Mutational analysis of a nanobody designed against glycine cleavage system protein H

The target is a bacterial glycine cleavage system protein H, and the binder is a nanobody of 121 residues. The site is a patch of strands and loops that mixes hydrophobic and charged side chains. All structures and binding outcomes here come from computational prediction, and none has been measured experimentally.

Target sequence: MSNIEQYVEIEDCWVGQCGQEFYVGLLPSTIEKIGNVTFVDRIPIGKILSKGAIIGILETSKLGDWPLKSPVNALVLAFNDKLNKNPALCIACDMDENWIVKCRVQGISVISDLGEARTR

Starting nanobody sequence: QVQLQESGGGLVQPGGSLRLSCAASGRIFSTDTMSWFRQAPGKEREFVATAIWDLSLIFYADSVQGRFTVSRDNAKNTVYLQMNSLKPEDTAVYYCAIIRDGRGGRWSEYWGQGTQVTVSS

Predicted structure:
């Protein structure tokens, strides 16, 4: 199970660390921009994410199809399969539930290398 | 449409080496992602090494860093995983996969059937 203790904020996303792996999700405040999330396309394991590139498409109540951009250069290790049944989790306040992908971030072994670390 | 075939698995003693091959049939783009994953009995599939086809970005799992190396042969549309200093915990079925980005955040996945690597005395 994930045990994310620290995270950084990058644009609309949070990035949290658990061991040598990282999690990426939407900041709960993103609801103000996009509204509710009604569908999340599965993101495949093995996909390489480039910072700023589209990692997936969310269907949202305010903006329709909204391209989620990656906050990091990373390799996708897992997708949060709970989002298939409950996409509204994307904007929840619980990082154990609202993460979208688990990943390995290029060249980064500690969260503070990505930005100002915050405690959750 | 891409089909992948792994080969080169087998039985090897601890400390030994193997080179796995992943031969691709069909067109391969320089921006395609090629990955090696492995799965031991009773465990989840885990990432081993991943690279963009032109090798401009390469990731290794911590457990294999410094021991495993990805390379390729463009003429044969083949990617290799050189595995040195093998340990019993490297025992698994090894899979190769290609992820091809499409338009607008869409992609295609192509997976091989796997090749067994066994590290044992």
């Amino acid at each position: 199970m994930s045990n994310i203790e620290q995270y950084v904020e990058i644009e609309d996303c949070w990035v949290g660390q658990c061991g040598q792996e990282f999690y990426v999700g939407l900041l709960p405040s993103t609801i103000e921009k996009i509204g509710n999330v009604t569908f999340v396309d599965r993101i495949p394991i093995g996909k390489i994410l480039s910072k700023g590139a589209i990692i997936g498409i969310l269907e949202t109540s305010k903006l329709g199809d909204w391209p989620l951009k990656s906050p990091v250069n990373a390799l996708v290790l897992a997708f949060n399969d709970k989002l298939n049944k409950n996409p509204a989790l994307c904007i929840a306040c619980d990082m154990d539930e609202n993460w979208i992908v688990k990943c390995r971030v290029q060249g980064i072994s500690v969260i503070s290398d990505l930005g100002e670390a915050r405690t959750r | 449409q891409v089909q992948l075939q792994e080969s080169g698995g087998g039985l090897v003693q601890p400390g030994g080496s193997l080179r796995l091959s992943c031969a691709a049939s069909g067109r391969i783009f320089s921006t395609d992602t090629m990955s090696w994953f492995r799965q031991a009995p009773g465990k989840e599939r885990e990432f081993v090494a991943t690279a963009i086809w032109d090798l401009s970005l390469i990731f290794y799992a911590d457990s294999v860093q410094g021991r495993f190396t990805v390379s390729r042969d463009n003429a044969k549309n083949t990617v290799y995983l050189q595995m040195n200093s093998l340990k019993p915990e490297d025992t698994a079925v090894y899979y190769c996969a290609i992820i091809r980005d499409g338009r607008g955040g869409r992609w295609s996945e192509y997976w091989g059937q796997g090749t067994q690597v066994t590290v044992s005395s």

Residues are numbered sequentially along each chain, without an antibody numbering scheme. At the start, binder residues from CDR1, CDR2 and the framework gather around target Ile48 and Leu75, while CDR3 lies along the target stretch from Asp41 to Lys47. Each trial mutates the baseline, the best design up to that point.

Once L57V is made in CDR2, the predicted interaction with the target is preserved at the baseline level. Valine packs against target Ile48 as leucine does, so the shorter hydrophobic side chain appears sufficient. The baseline keeps Leu57.

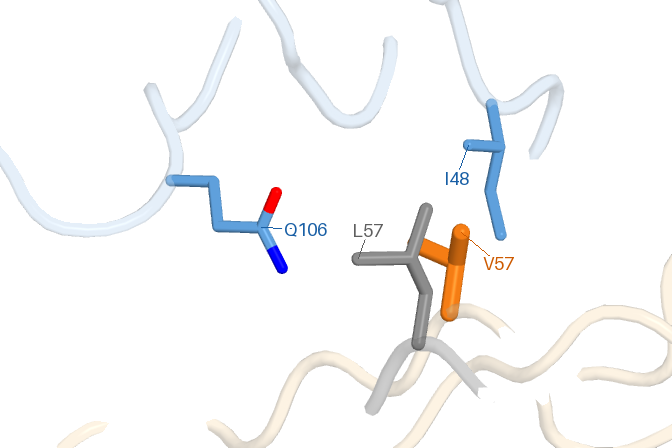
L57V is shown with target Ile48 and Gln106, with the old side chain in gray, the new one in orange and target residues in blue. Only one of the repeated predictions is pictured each time, with dashes for its possible hydrogen bonds; a bond that most other predictions lack is treated as absent in the text.

The binder bearing R100I in CDR3 is predicted to engage the target more tightly than the baseline does. Neither arginine nor isoleucine makes a steady target contact here. Elsewhere, binder Thr33 gains packing against target Lys47 and a hydrogen bond to the backbone of target Ile48, which suggests an indirect effect on how the loops sit. R100I enters the baseline.

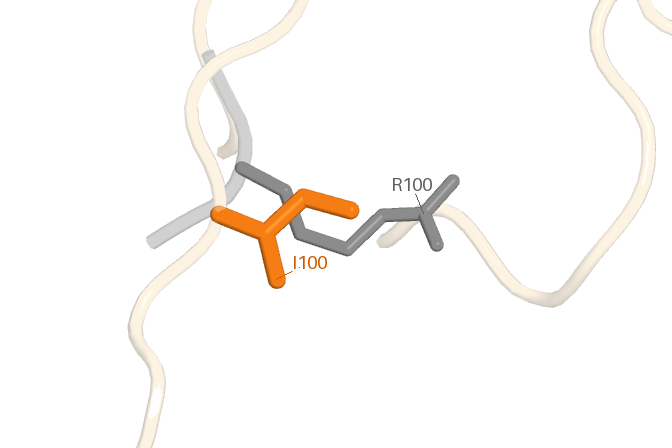
R100I is shown, with no target residue near enough to be drawn.

With I99L in CDR3, modelled engagement likely remains steady. Isoleucine packs against target Pro44 and Lys47, whereas leucine keeps only Lys47. Binder Thr33, Trp107 and Glu109 also lose some packing, yet these losses carry no evident cost. Ile99 stays.

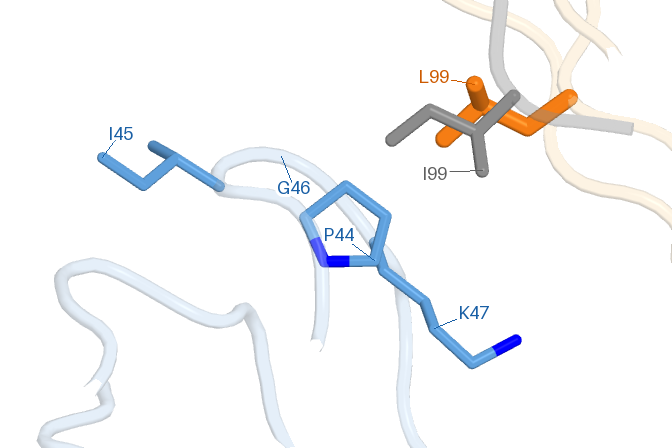
I99L is shown with target Pro44, Ile45, Gly46 and Lys47.

In silico, the affinity of the G105D variant is on par with the baseline. This CDR3 glycine only grazes target Gly56, while aspartate rests against target Asp41, bringing like charges together. Binder Trp107 and Glu109 lose packing on target Ile55 and Pro44, respectively. Solvent exposure may soften the repulsion. The mutation is not kept.

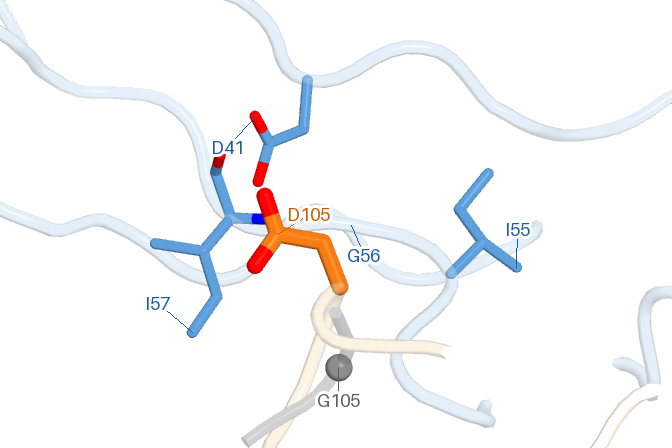
G105D is shown with target Asp41, Ile55, Gly56 and Ile57.

T33F in CDR1 is predicted to leave the binder far less able to bind the target. Threonine packs against target Lys47 and Ile48 and hydrogen bonds to the Ile48 backbone. With phenylalanine, the complex cannot be modelled confidently, plausibly because the ring is too bulky for a position so close to the target strand. Thr33 remains.

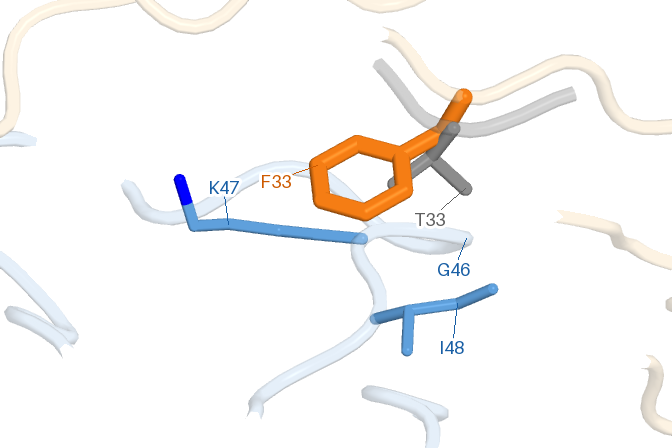
T33F is shown with target Gly46, Lys47 and Ile48.

Once T33M is made, the predicted interaction is undermined. Methionine still packs against target Lys47 and Ile48, but lacks a hydroxyl and loses the backbone hydrogen bond. Binder Trp107 gains contact with target Ile43, while binder Phe59 loses contact with target Arg104. A flexible hydrophobic chain seems a poor substitute for compact, polar threonine, which is retained.

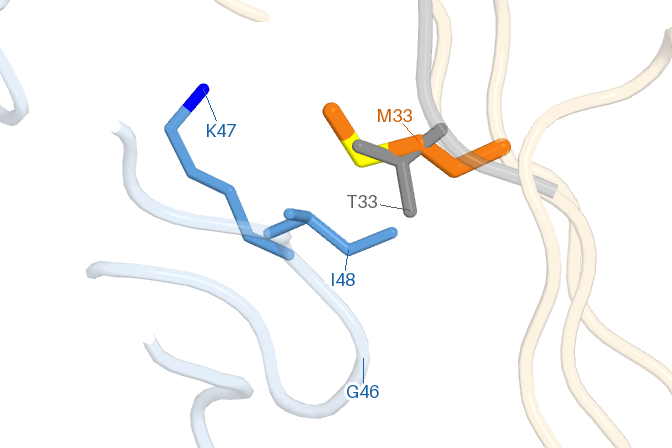
T33M is shown with target Gly46, Lys47 and Ile48.

The binder bearing F29G in CDR1 is expected to engage the target more tightly than the baseline does. Neither residue touches the target consistently, and the salt bridge from binder Arg106 to target Asp41 disappears. The contacts do not explain the gain, though glycine may let CDR1 settle differently. F29G is carried forward.

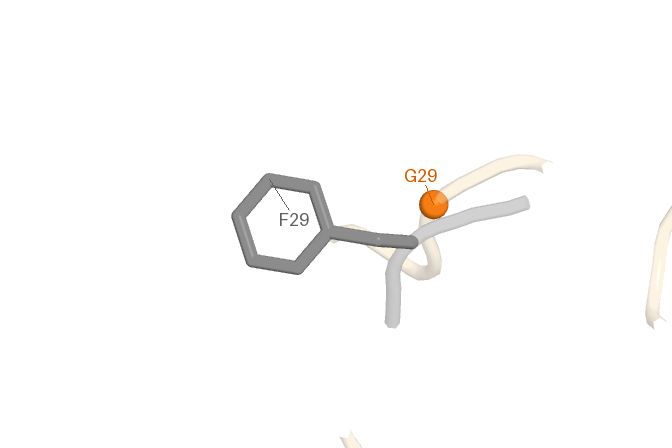
F29G is shown, with no target residue close enough to appear.

With G104N in CDR3, computed engagement likely holds steady. Asparagine, like glycine, only brushes target Ile57. The salt bridge between binder Arg106 and target Asp41 returns without evident benefit, suggesting that it contributes little. Gly104 stays.

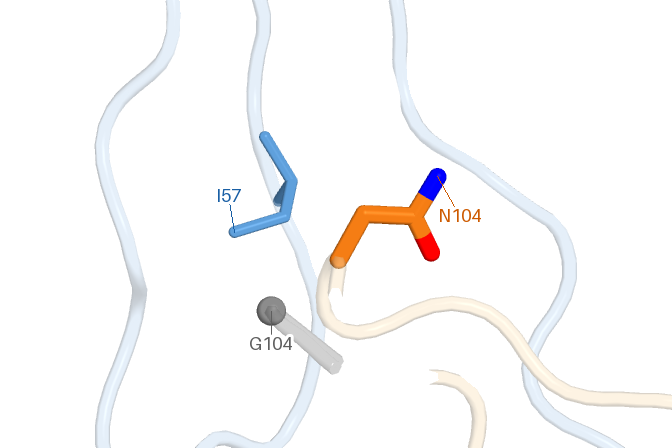
G104N is shown with target Ile57.

In silico, the affinity of the F59Y variant declines relative to the baseline. This CDR2 phenylalanine packs against target Ile48, Ala74, Leu75, Arg104 and Gln106. Tyrosine loses the Arg104 contact but hydrogen bonds to the Ala74 backbone, and binder Thr50 gains a hydrogen bond to the backbone of target Gly46. These bonds may not repay the cost of burying a hydroxyl in a largely hydrophobic patch. Phe59 is retained.

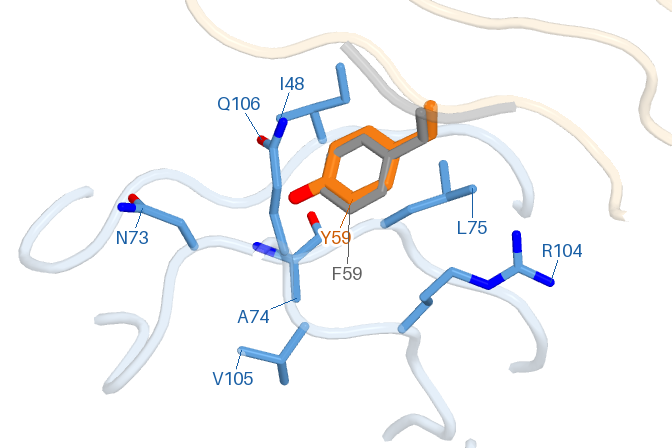
F59Y is shown with target Ile48, Asn73, Ala74, Leu75, Arg104, Val105 and Gln106.

T33R is predicted to leave the binder far less able to bind. Threonine packs against target Ile48 in the current baseline, whereas arginine yields no reliable model of the complex. A positive charge near target Lys47 may contribute, but size is the simpler inference, since phenylalanine and methionine are also larger than threonine and also fare worse. Thr33 stays.

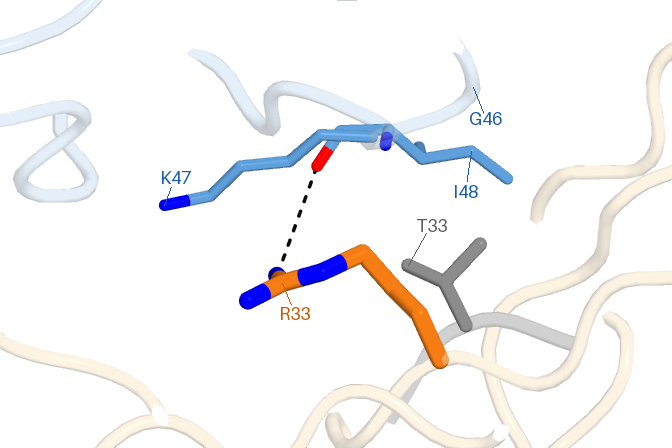
T33R is shown with target Gly46, Lys47 and Ile48.

Once T50G is made in CDR2, the predicted interaction is greatly strengthened. Threonine packs against target Ile48 and Leu75, while glycine hardly reaches Ile48. However, binder Ser35 now hydrogen bonds to the backbone of target Gly46, and binder Phe37 packs against target Ile45 and Gly46. Removing the side chain probably lets this part of the target settle closer to the nanobody. T50G joins the baseline.

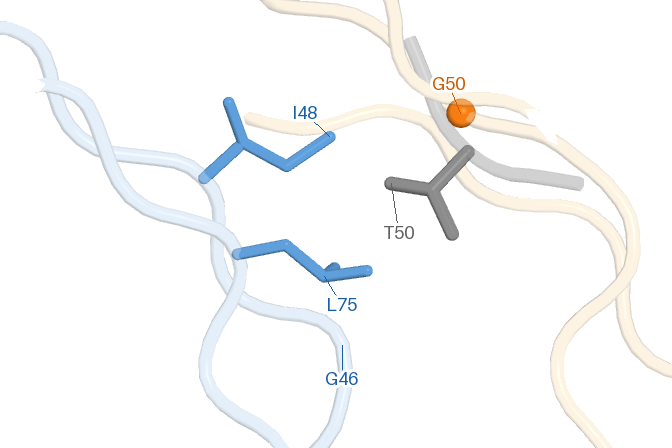
T50G is shown with target Gly46, Ile48 and Leu75.

The binder bearing I52L in CDR2 is modelled as engaging the target about as tightly as the baseline does. Both isomers pack against target Ile48, so the position of the branch seems unimportant. Binder Trp107 gains contact with target Gly56, to no clear effect. Ile52 is kept.

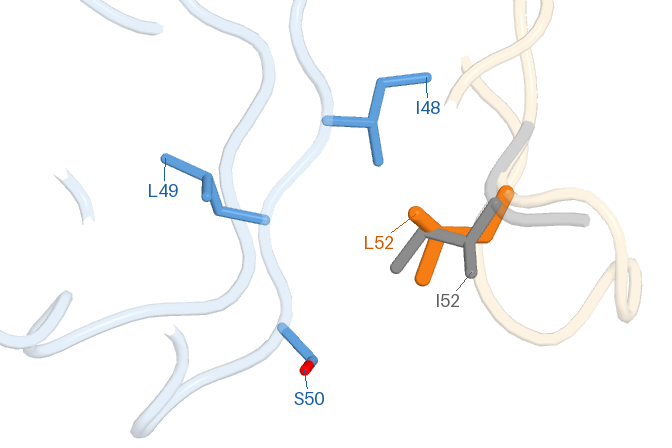
I52L is shown with target Ile48, Leu49 and Ser50.

With G50E, predicted engagement fades sharply. Glutamate packs against target Gly46, Ile48 and Leu75, far more contact than glycine makes, but the interactions that binder Ser35 and Phe37 gained with T50G vanish. As with threonine, a side chain here seems to hold the surfaces apart, and this one also brings a charge into hydrophobic surroundings. Gly50 remains.

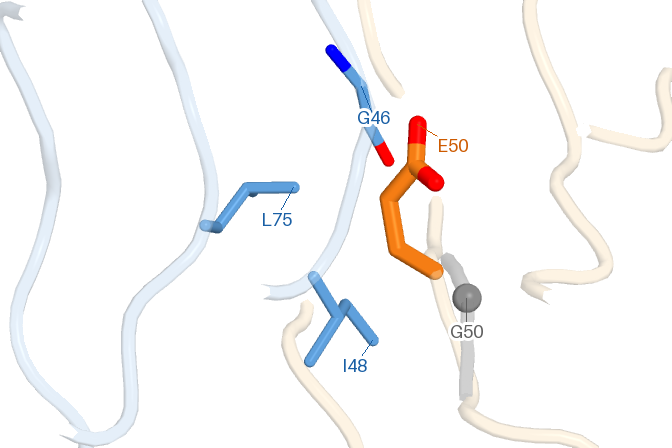
G50E is shown with target Gly46, Ile48 and Leu75.

In silico, the affinity of the D101L variant improves over the baseline. This CDR3 aspartate forms a salt bridge with target Lys47, whereas leucine packs against target Ile54. The backbone of binder Thr31 now hydrogen bonds to Lys47. Binder Phe47 and Ile99 gain packing on target Gly46 as Phe37 loses it, and binder Arg106 loses its salt bridge with target Asp41. Hydrophobic contact plausibly outweighs the lost ion pairs, especially as Lys47 finds another partner. D101L is adopted.

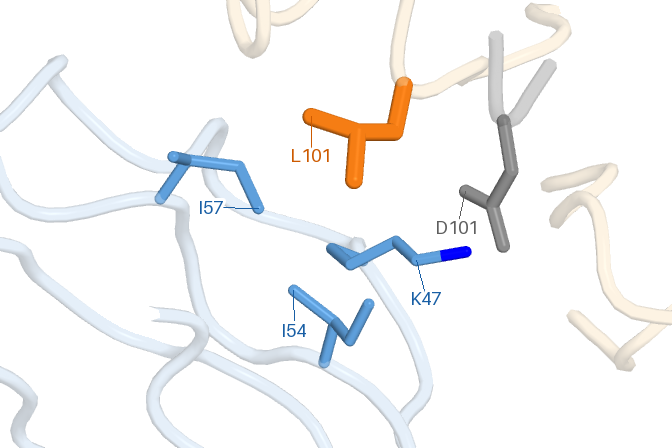
D101L is shown with target Lys47, Ile54 and Ile57.

G105K is predicted to leave the binder about as able to bind as before. Glycine only skims target Asp41 and Ile57, while lysine packs against target Ile57 and Asp65 and forms salt bridges with target Glu59 and Asp65. Binder Leu101 also reaches Ile57. Since neither charge shifts the outcome at position 105, it probably lies on an exposed rim where water weakens electrostatic effects. Gly105 stays.

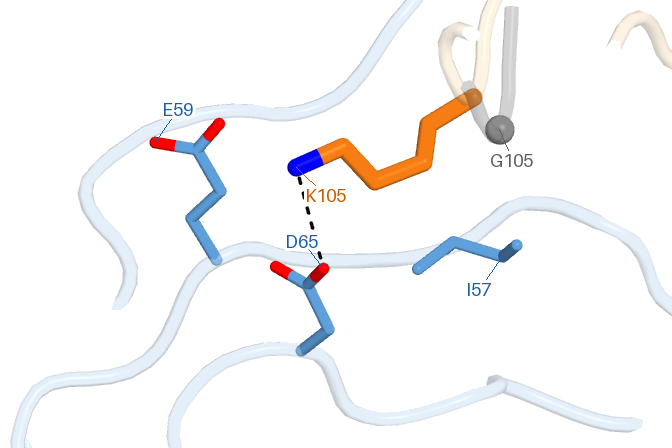
G105K is shown with target Ile57, Glu59 and Asp65.

The best design overall carries F29G+T50G+R100I+D101L. Its interface is modelled with confidence, and it is predicted to bind far better than the starting nanobody.

Final nanobody sequence: QVQLQESGGGLVQPGGSLRLSCAASGRIGSTDTMSWFRQAPGKEREFVAGAIWDLSLIFYADSVQGRFTVSRDNAKNTVYLQMNSLKPEDTAVYYCAIIILGRGGRWSEYWGQGTQVTVSS

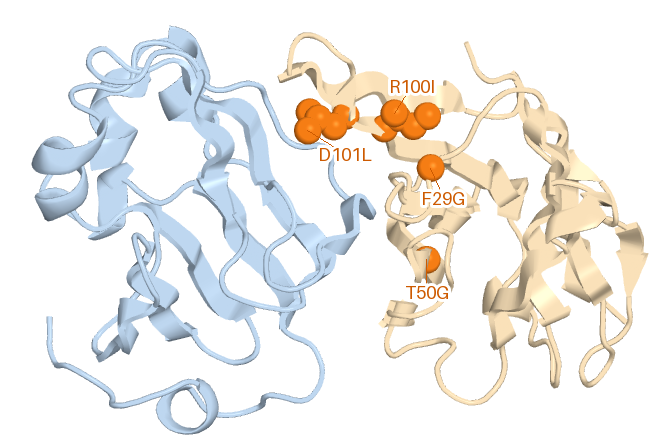
The whole final complex is shown with the target in pale blue, the binder in pale orange and side chains that differ from the start as orange spheres.

The predictions favor a binder that fits closely against the target stretch from Pro44 to Ile48. On the binder, this calls for glycine at position 50, which appears to let Ser35 and Phe37 reach the target, and a small hydrogen-bonding threonine at 33. Aliphatic side chains at 52 and 57 and phenylalanine at 59 surround target Ile48. In CDR3, an aliphatic residue at 99 packs against target Lys47 and leucine at 101 meets target Ile54. Binder Trp107 spans target Asp41 to Ile55, and binder Asp62 pairs with target Arg104, although neither is tested by mutation. Away from the contact surface, Gly29 and Ile100 are favored for less certain reasons. The predictions argue against bulk at binder positions 33 and 50 and a hydroxyl on the ring at 59, and they give little reward for added salt bridges at the rim.